User: What surface of this bacterial plasmid stabilization protein does the nanobody cover?

Target: MYAVKWTETATGLLEAISDKRVQRGIYARAGQLAHSPEDQGKPLVSELAGFRSVRAAGQKYRIVYRVQRQDVIVVVVAVGRRKHGDAADIYALARRLLKQRLVPVPTQRAKK

Starting nanobody: EVQLVESGGGLVQAGGSLRLSCAASGFTIRFYDMGWYRQAPGKQRVVVASILMHGTTTYANSVKGRFTISRDNAKNTVYLQMNSLKPEDTAVYYCARETFLGDRLRVSWGQGTQVTVSS

Expert: It covers the target's strand from A3 to W6, the helical stretch from E8 to E15, and a helical face around Y27. Binder F31, M53 and H54 gather around target Y27, while binder D33 and R106 form salt bridges with target K5 and E8, respectively.

Every structure and binding outcome here is computed, not measured. Numbering runs sequentially along each chain, and mutations always refer to the binder.

User: What do R30L and F100L do in the first trial?

Expert: They give a far better predicted binder and are carried forward. In CDR1, leucine 30 lies against target Y27 as arginine did, without the charge. In CDR3, leucine 100 keeps the backbone hydrogen bond to target E8 and contacts with K5 and T7, adding W6 and V75. Either mutation could account for the gain.

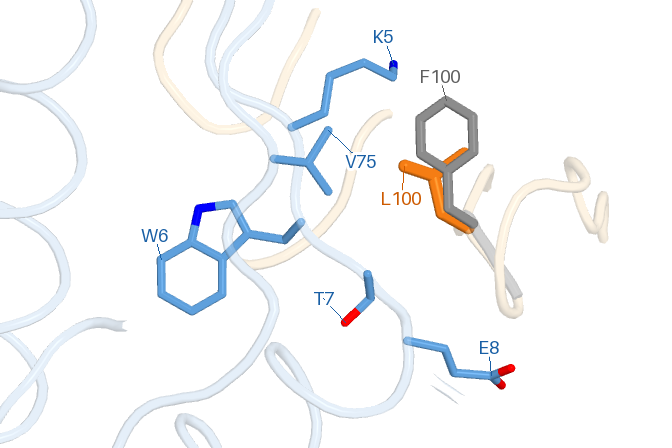
F100L, with the old side chain gray, the new one orange, and target K5, W6, T7, E8 and V75 blue. Here and below, any dashes link polar atoms that lie close in one sampled model; some don't hold up in repeat predictions, and the text doesn't count them.

User: What about M53F and H54Y in CDR2?

Expert: The predicted effect is strongly negative. Methionine fitted against target W6 and Y27, and histidine hydrogen-bonded to W6. The larger rings may crowd this patch, but no reliable complex emerges to show it.

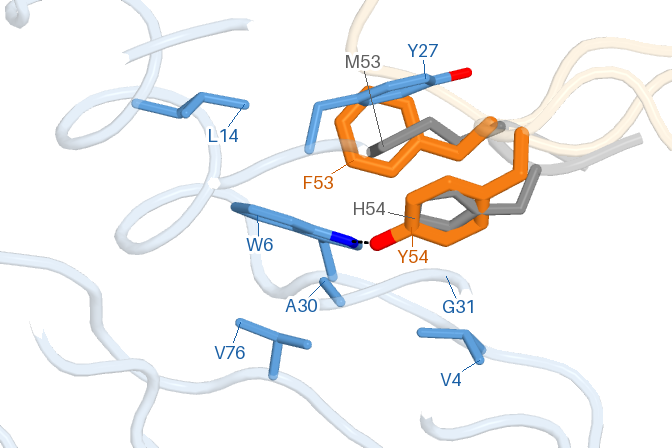
M53F and H54Y beside target V4, W6, Y27, A30 and G31.

User: And H54L with L101N?

Expert: This is predicted to be deleterious. Leucine 54 still meets target V4, Y27 and A30, but loses G31 and cannot hydrogen-bond to W6. A new hydrogen bond from asparagine 101, in CDR3, to target R101 apparently does not compensate.

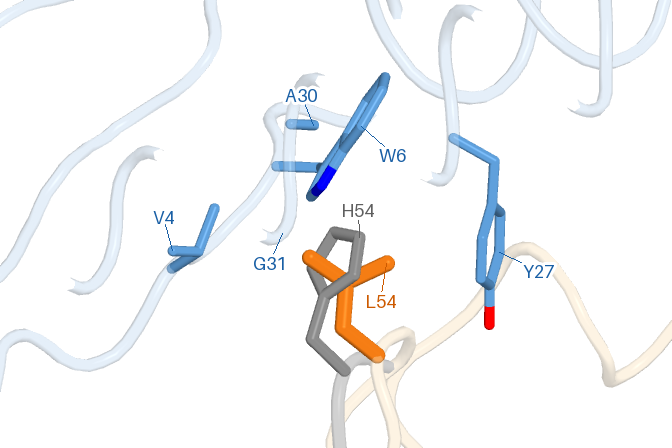
H54L among target V4, W6, Y27, A30 and G31.

User: How do I29F and L101A fare?

Expert: They are predicted to be strongly beneficial, and join R30L and F100L in the best design so far. Neither residue at CDR1 position 29 steadily contacts the target, and position 101 only grazes target E8, before and after. Elsewhere, binder L30 gains target R24 and binder T56 gains target A3, while binder T99 and L100 loosen from target E8 and K5, respectively. The loops may settle differently, but direct contacts do not explain the gain.

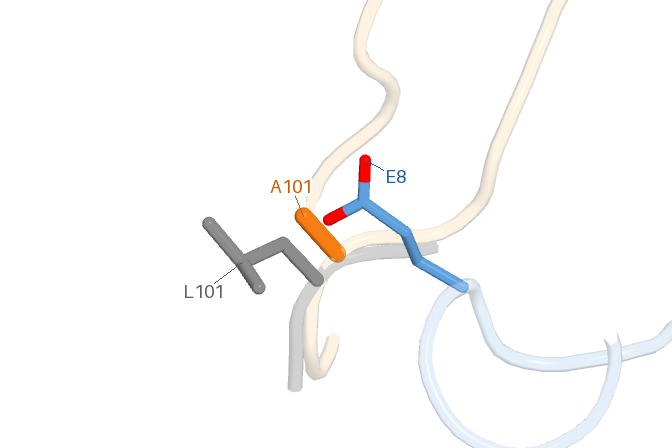
L101A near target E8.

User: What happens with L30I and L105V?

Expert: The result is a poorer predicted binder than the best design so far. Leucine 30 rested on target R24 and Y27, whereas isoleucine, branching closer to the backbone, only brushes Y27. Position 105 in CDR3 has no lasting contact either way.

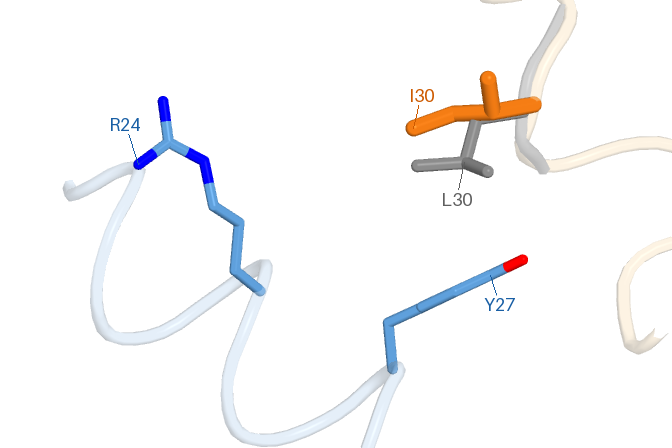
L30I beside target R24 and Y27.

User: And L30R with H54L?

Expert: The pair is predicted to be strongly deleterious. Arginine 30 merely skims target Q23 and Y27, and leucine 54 retains only target V4 and Y27, losing the W6 hydrogen bond. The nanobody shifts, and its T56 leaves target A3.

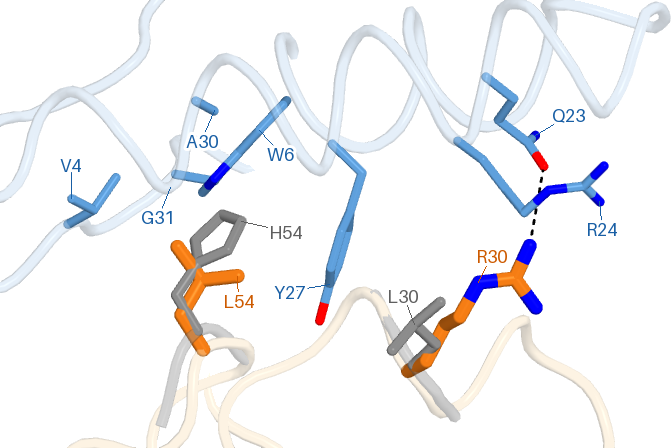
L30R and H54L with target V4, W6, Q23, R24 and Y27.

User: What do F31L and A101S do?

Expert: They make a much poorer predicted binder. Phenylalanine 31 in CDR1 spanned target L14, E15, Q23 and Y27; leucine reaches only the first two, suggesting that a ring is needed to bridge the helices. Serine 101, like alanine, hardly meets target E8. The binder moves, losing contacts with target R24 and A3.

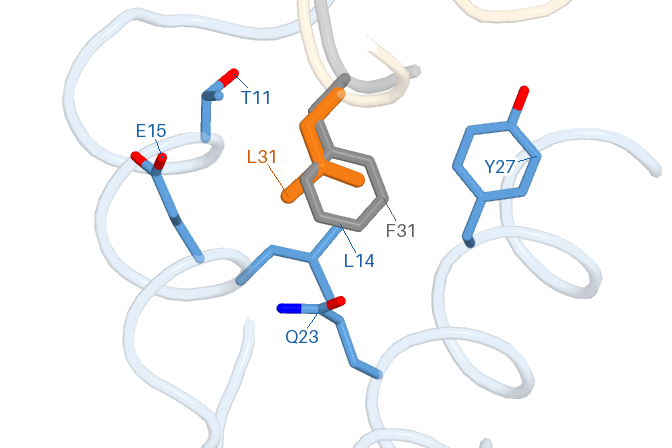
F31L among target L14, E15, Q23 and Y27.

User: How about L52F and T99A?

Expert: Their predicted effect is strongly negative. In CDR2, phenylalanine 52 keeps leucine's contact with target A3 and adds K5, while alanine 99 in CDR3 sits more firmly against target E8 than threonine did. These added contacts leave the decline unexplained.

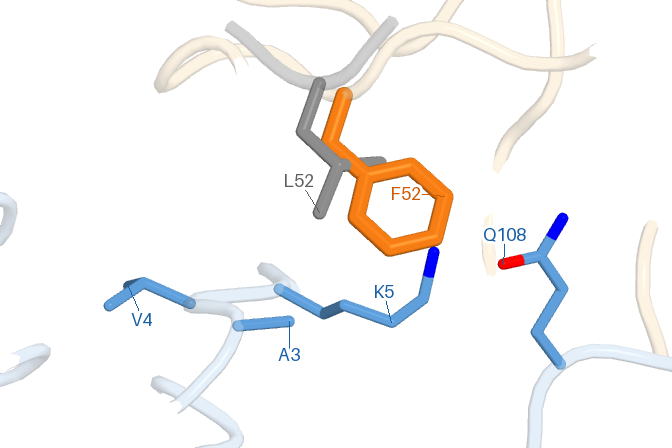
L52F beside target A3, V4 and K5.

User: And L30I with A101L?

Expert: This trial yields a poorer predicted binder. Isoleucine again gives up target R24 and most contact with Y27. Leucine 101, though larger than alanine, still only grazes target E8.

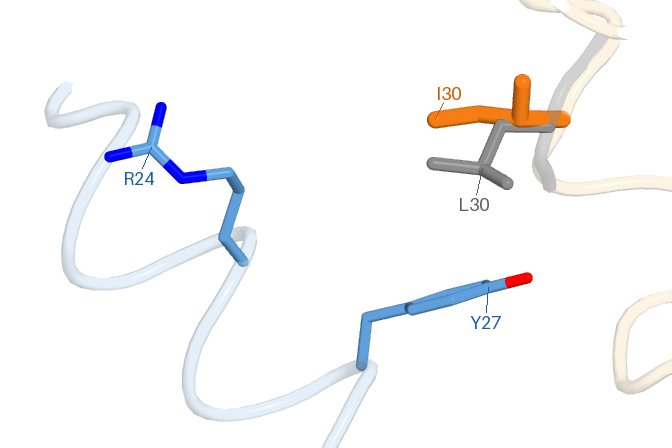
L30I near target R24 and Y27.

User: What about L30W and Y32N?

Expert: They are predicted to be deleterious. Tryptophan 30 keeps target R24 but loses Y27. Tyrosine 32 in CDR1 lay against target T11 and E15, hydrogen-bonding to the latter; the shorter asparagine holds neither, and the binder shifts.

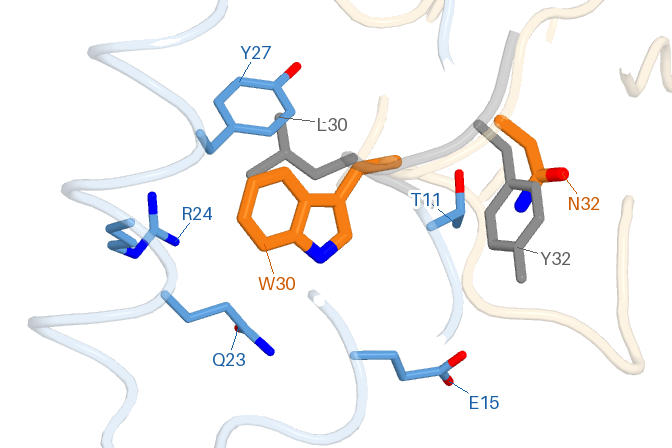
L30W and Y32N with target T11, E15, R24 and Y27.

User: How does L30R do with L52N?

Expert: The predicted effect is negative. Arginine 30 leaves target R24 and Y27 and approaches K20, where like charges may repel. Asparagine 52 trades packing against target A3 for a hydrogen bond to the V4 backbone. Binder Y32 also loses target E15.

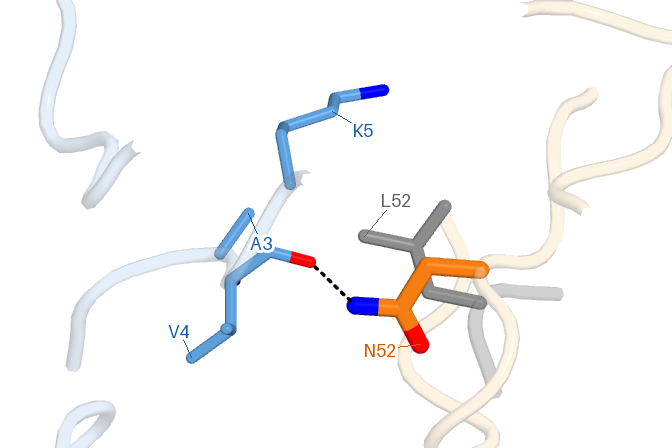
L52N beside target A3, V4 and K5.

User: And Y32T with L52Q?

Expert: That is a far poorer predicted binder. Threonine 32 loses tyrosine's hold on target T11 and E15. Glutamine 52 keeps target A3 and hydrogen-bonds to the V4 backbone, so the missing tyrosine is a plausible cause, though it is not isolated.

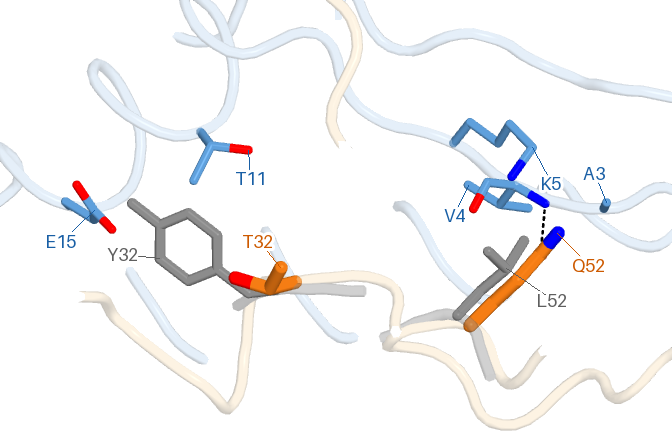
Y32T and L52Q with target A3, V4, T11 and E15.

User: What follows from H54W and L100S?

Expert: The predicted effect is large and negative, and the binder cannot be placed reliably. Tryptophan may be too bulky for histidine's niche beside target W6, while serine removes the hydrophobic side chain that met target T7.

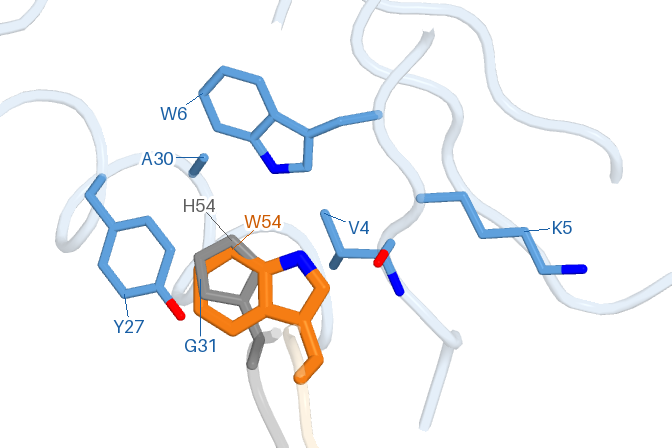
H54W among target V4, W6, Y27, A30 and G31.

User: And from D33W and M53Q?

Expert: These are predicted to be strongly deleterious, leaving the binding geometry uncertain. Tryptophan cannot replace the CDR1 aspartate's salt bridge to target K5, and glutamine's polar amide may suit target W6 and Y27 less than methionine does.

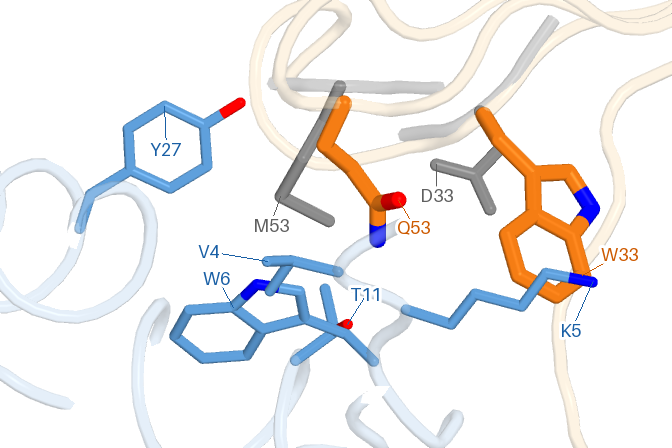
D33W and M53Q near target K5, W6 and Y27.

User: What about M53F with A101Y?

Expert: It is a much poorer predicted binder, with no dependable pose. A rigid ring may not fit where flexible methionine met target W6 and Y27, although tyrosine's added bulk near target E8 could also matter.

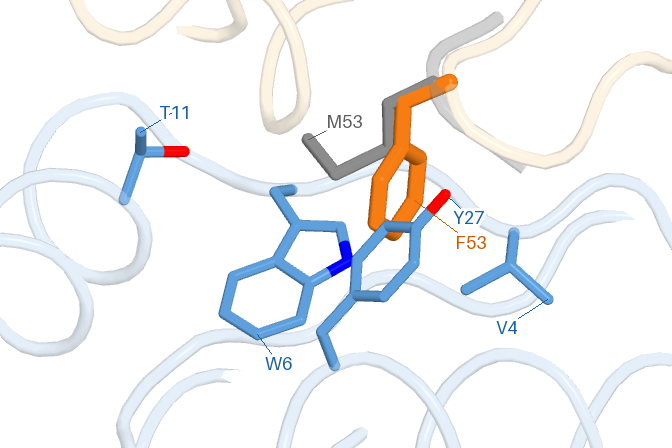
M53F beside target V4, W6, T11 and Y27.

User: How do L30I and T56S fare?

Expert: They are predicted to be deleterious. Serine 56 in CDR2 preserves threonine's contact with target A3, while isoleucine 30 holds target R24 but loses Y27. Reduced contact with that ring recurs across the isoleucine variants, suggesting that shape matters as well as hydrophobicity.

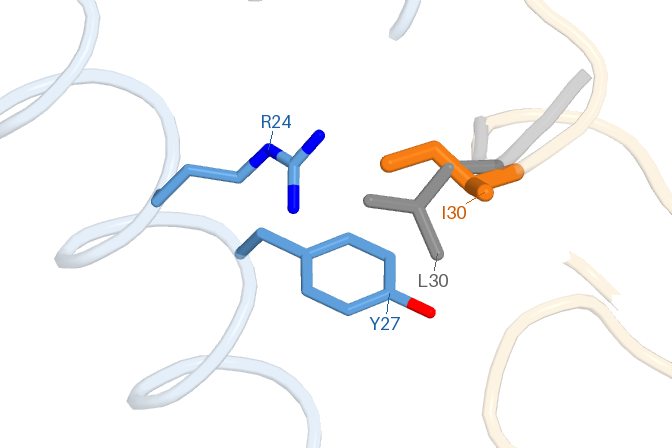
L30I with target R24 and Y27.

User: And T56S with M53F?

Expert: The predicted effect is strongly negative, and the model is too uncertain to assign contacts. Serine 56 still met target A3 in the previous trial, whereas every M53F variant lacks a reliable pose, which points to a misfit of phenylalanine near target W6 and Y27.

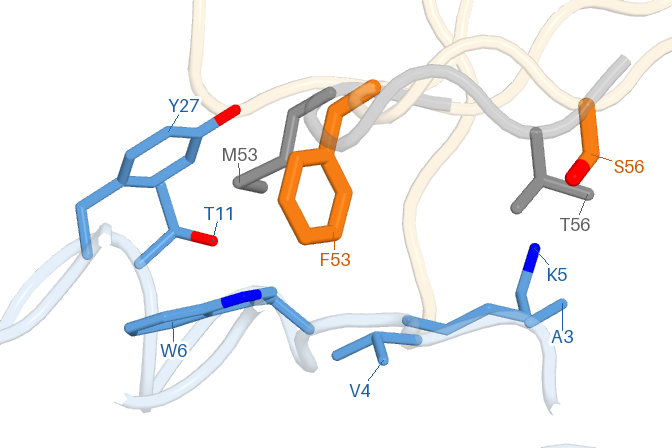
M53F and T56S near target A3, W6 and Y27.

User: What do F31Y and L100I do?

Expert: They are predicted to be about neutral and are not carried forward. Tyrosine 31 keeps phenylalanine's contacts, adding target R24 and a hydrogen bond to Q23. Isoleucine 100 retains target T7 and the E8 backbone bond, and adds K5. The binder shifts, and the extra contacts bring no clear advantage.

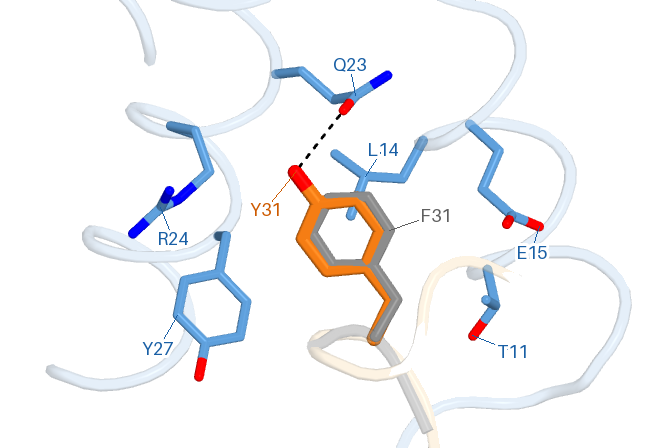
F31Y among target L14, E15, Q23, R24 and Y27.

User: And L30R with L52D?

Expert: This is a far poorer predicted binder. Arginine 30 loses target R24 and only brushes Y27, while aspartate 52 scarcely reaches target A3 and V4. The binder moves, and its T56 loses target A3. Charged groups seem poor substitutes for these leucines.

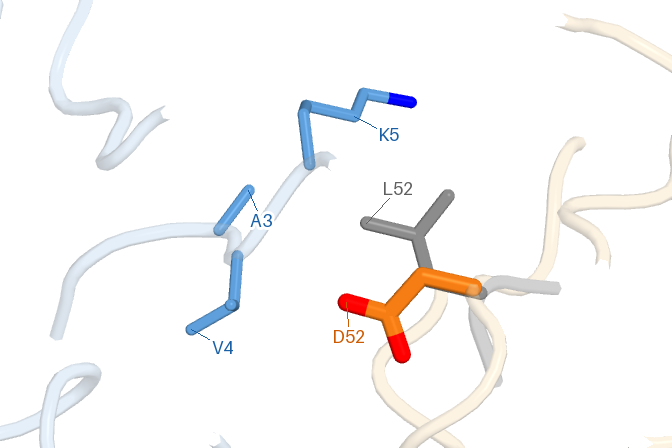
L52D beside target A3, V4 and K5.

User: Which design ranks highest overall, and what does this target want?

Expert: The design carrying I29F, R30L, F100L and L101A ranks highest. It is a far better predicted binder than the start, with a confidently modelled interface.

Its sequence: EVQLVESGGGLVQAGGSLRLSCAASGFTFLFYDMGWYRQAPGKQRVVVASILMHGTTTYANSVKGRFTISRDNAKNTVYLQMNSLKPEDTAVYYCARETLAGDRLRVSWGQGTQVTVSS

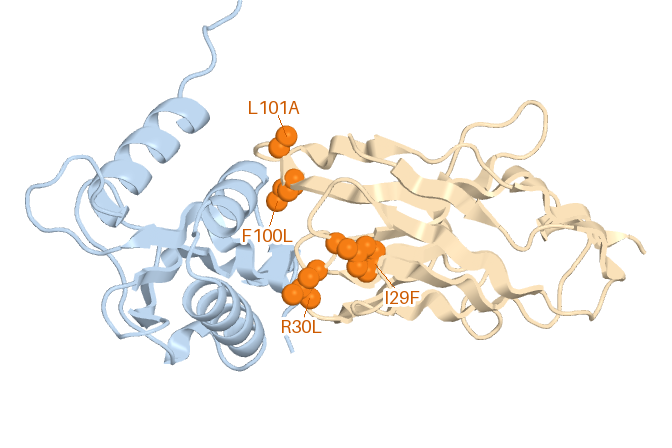
The whole complex, with the target pale blue, the binder pale orange, and side chains that differ from the start as orange spheres.

In CDR1, the predictions favor leucine at 30 against target R24 and Y27, an aromatic ring at 31 spanning the helices, and tyrosine at 32 reaching target E15. In CDR2, they favor leucine at 52 beside target A3, flexible methionine at 53 against target W6 and Y27, and histidine at 54 hydrogen-bonding to W6. In CDR3, an aliphatic residue at 100 lies against target T7 and bonds backbone to backbone with E8. Binder D33 and R106 supply salt bridges to target K5 and E8, while binder F29 and A101 are favored together, perhaps indirectly.

Because the mutations came in pairs, these individual preferences are inferences. The predictions argue against larger rings at binder positions 52 to 54, smaller side chains at 31 and 32, charge at 30 or 52, and isoleucine or tryptophan at 30.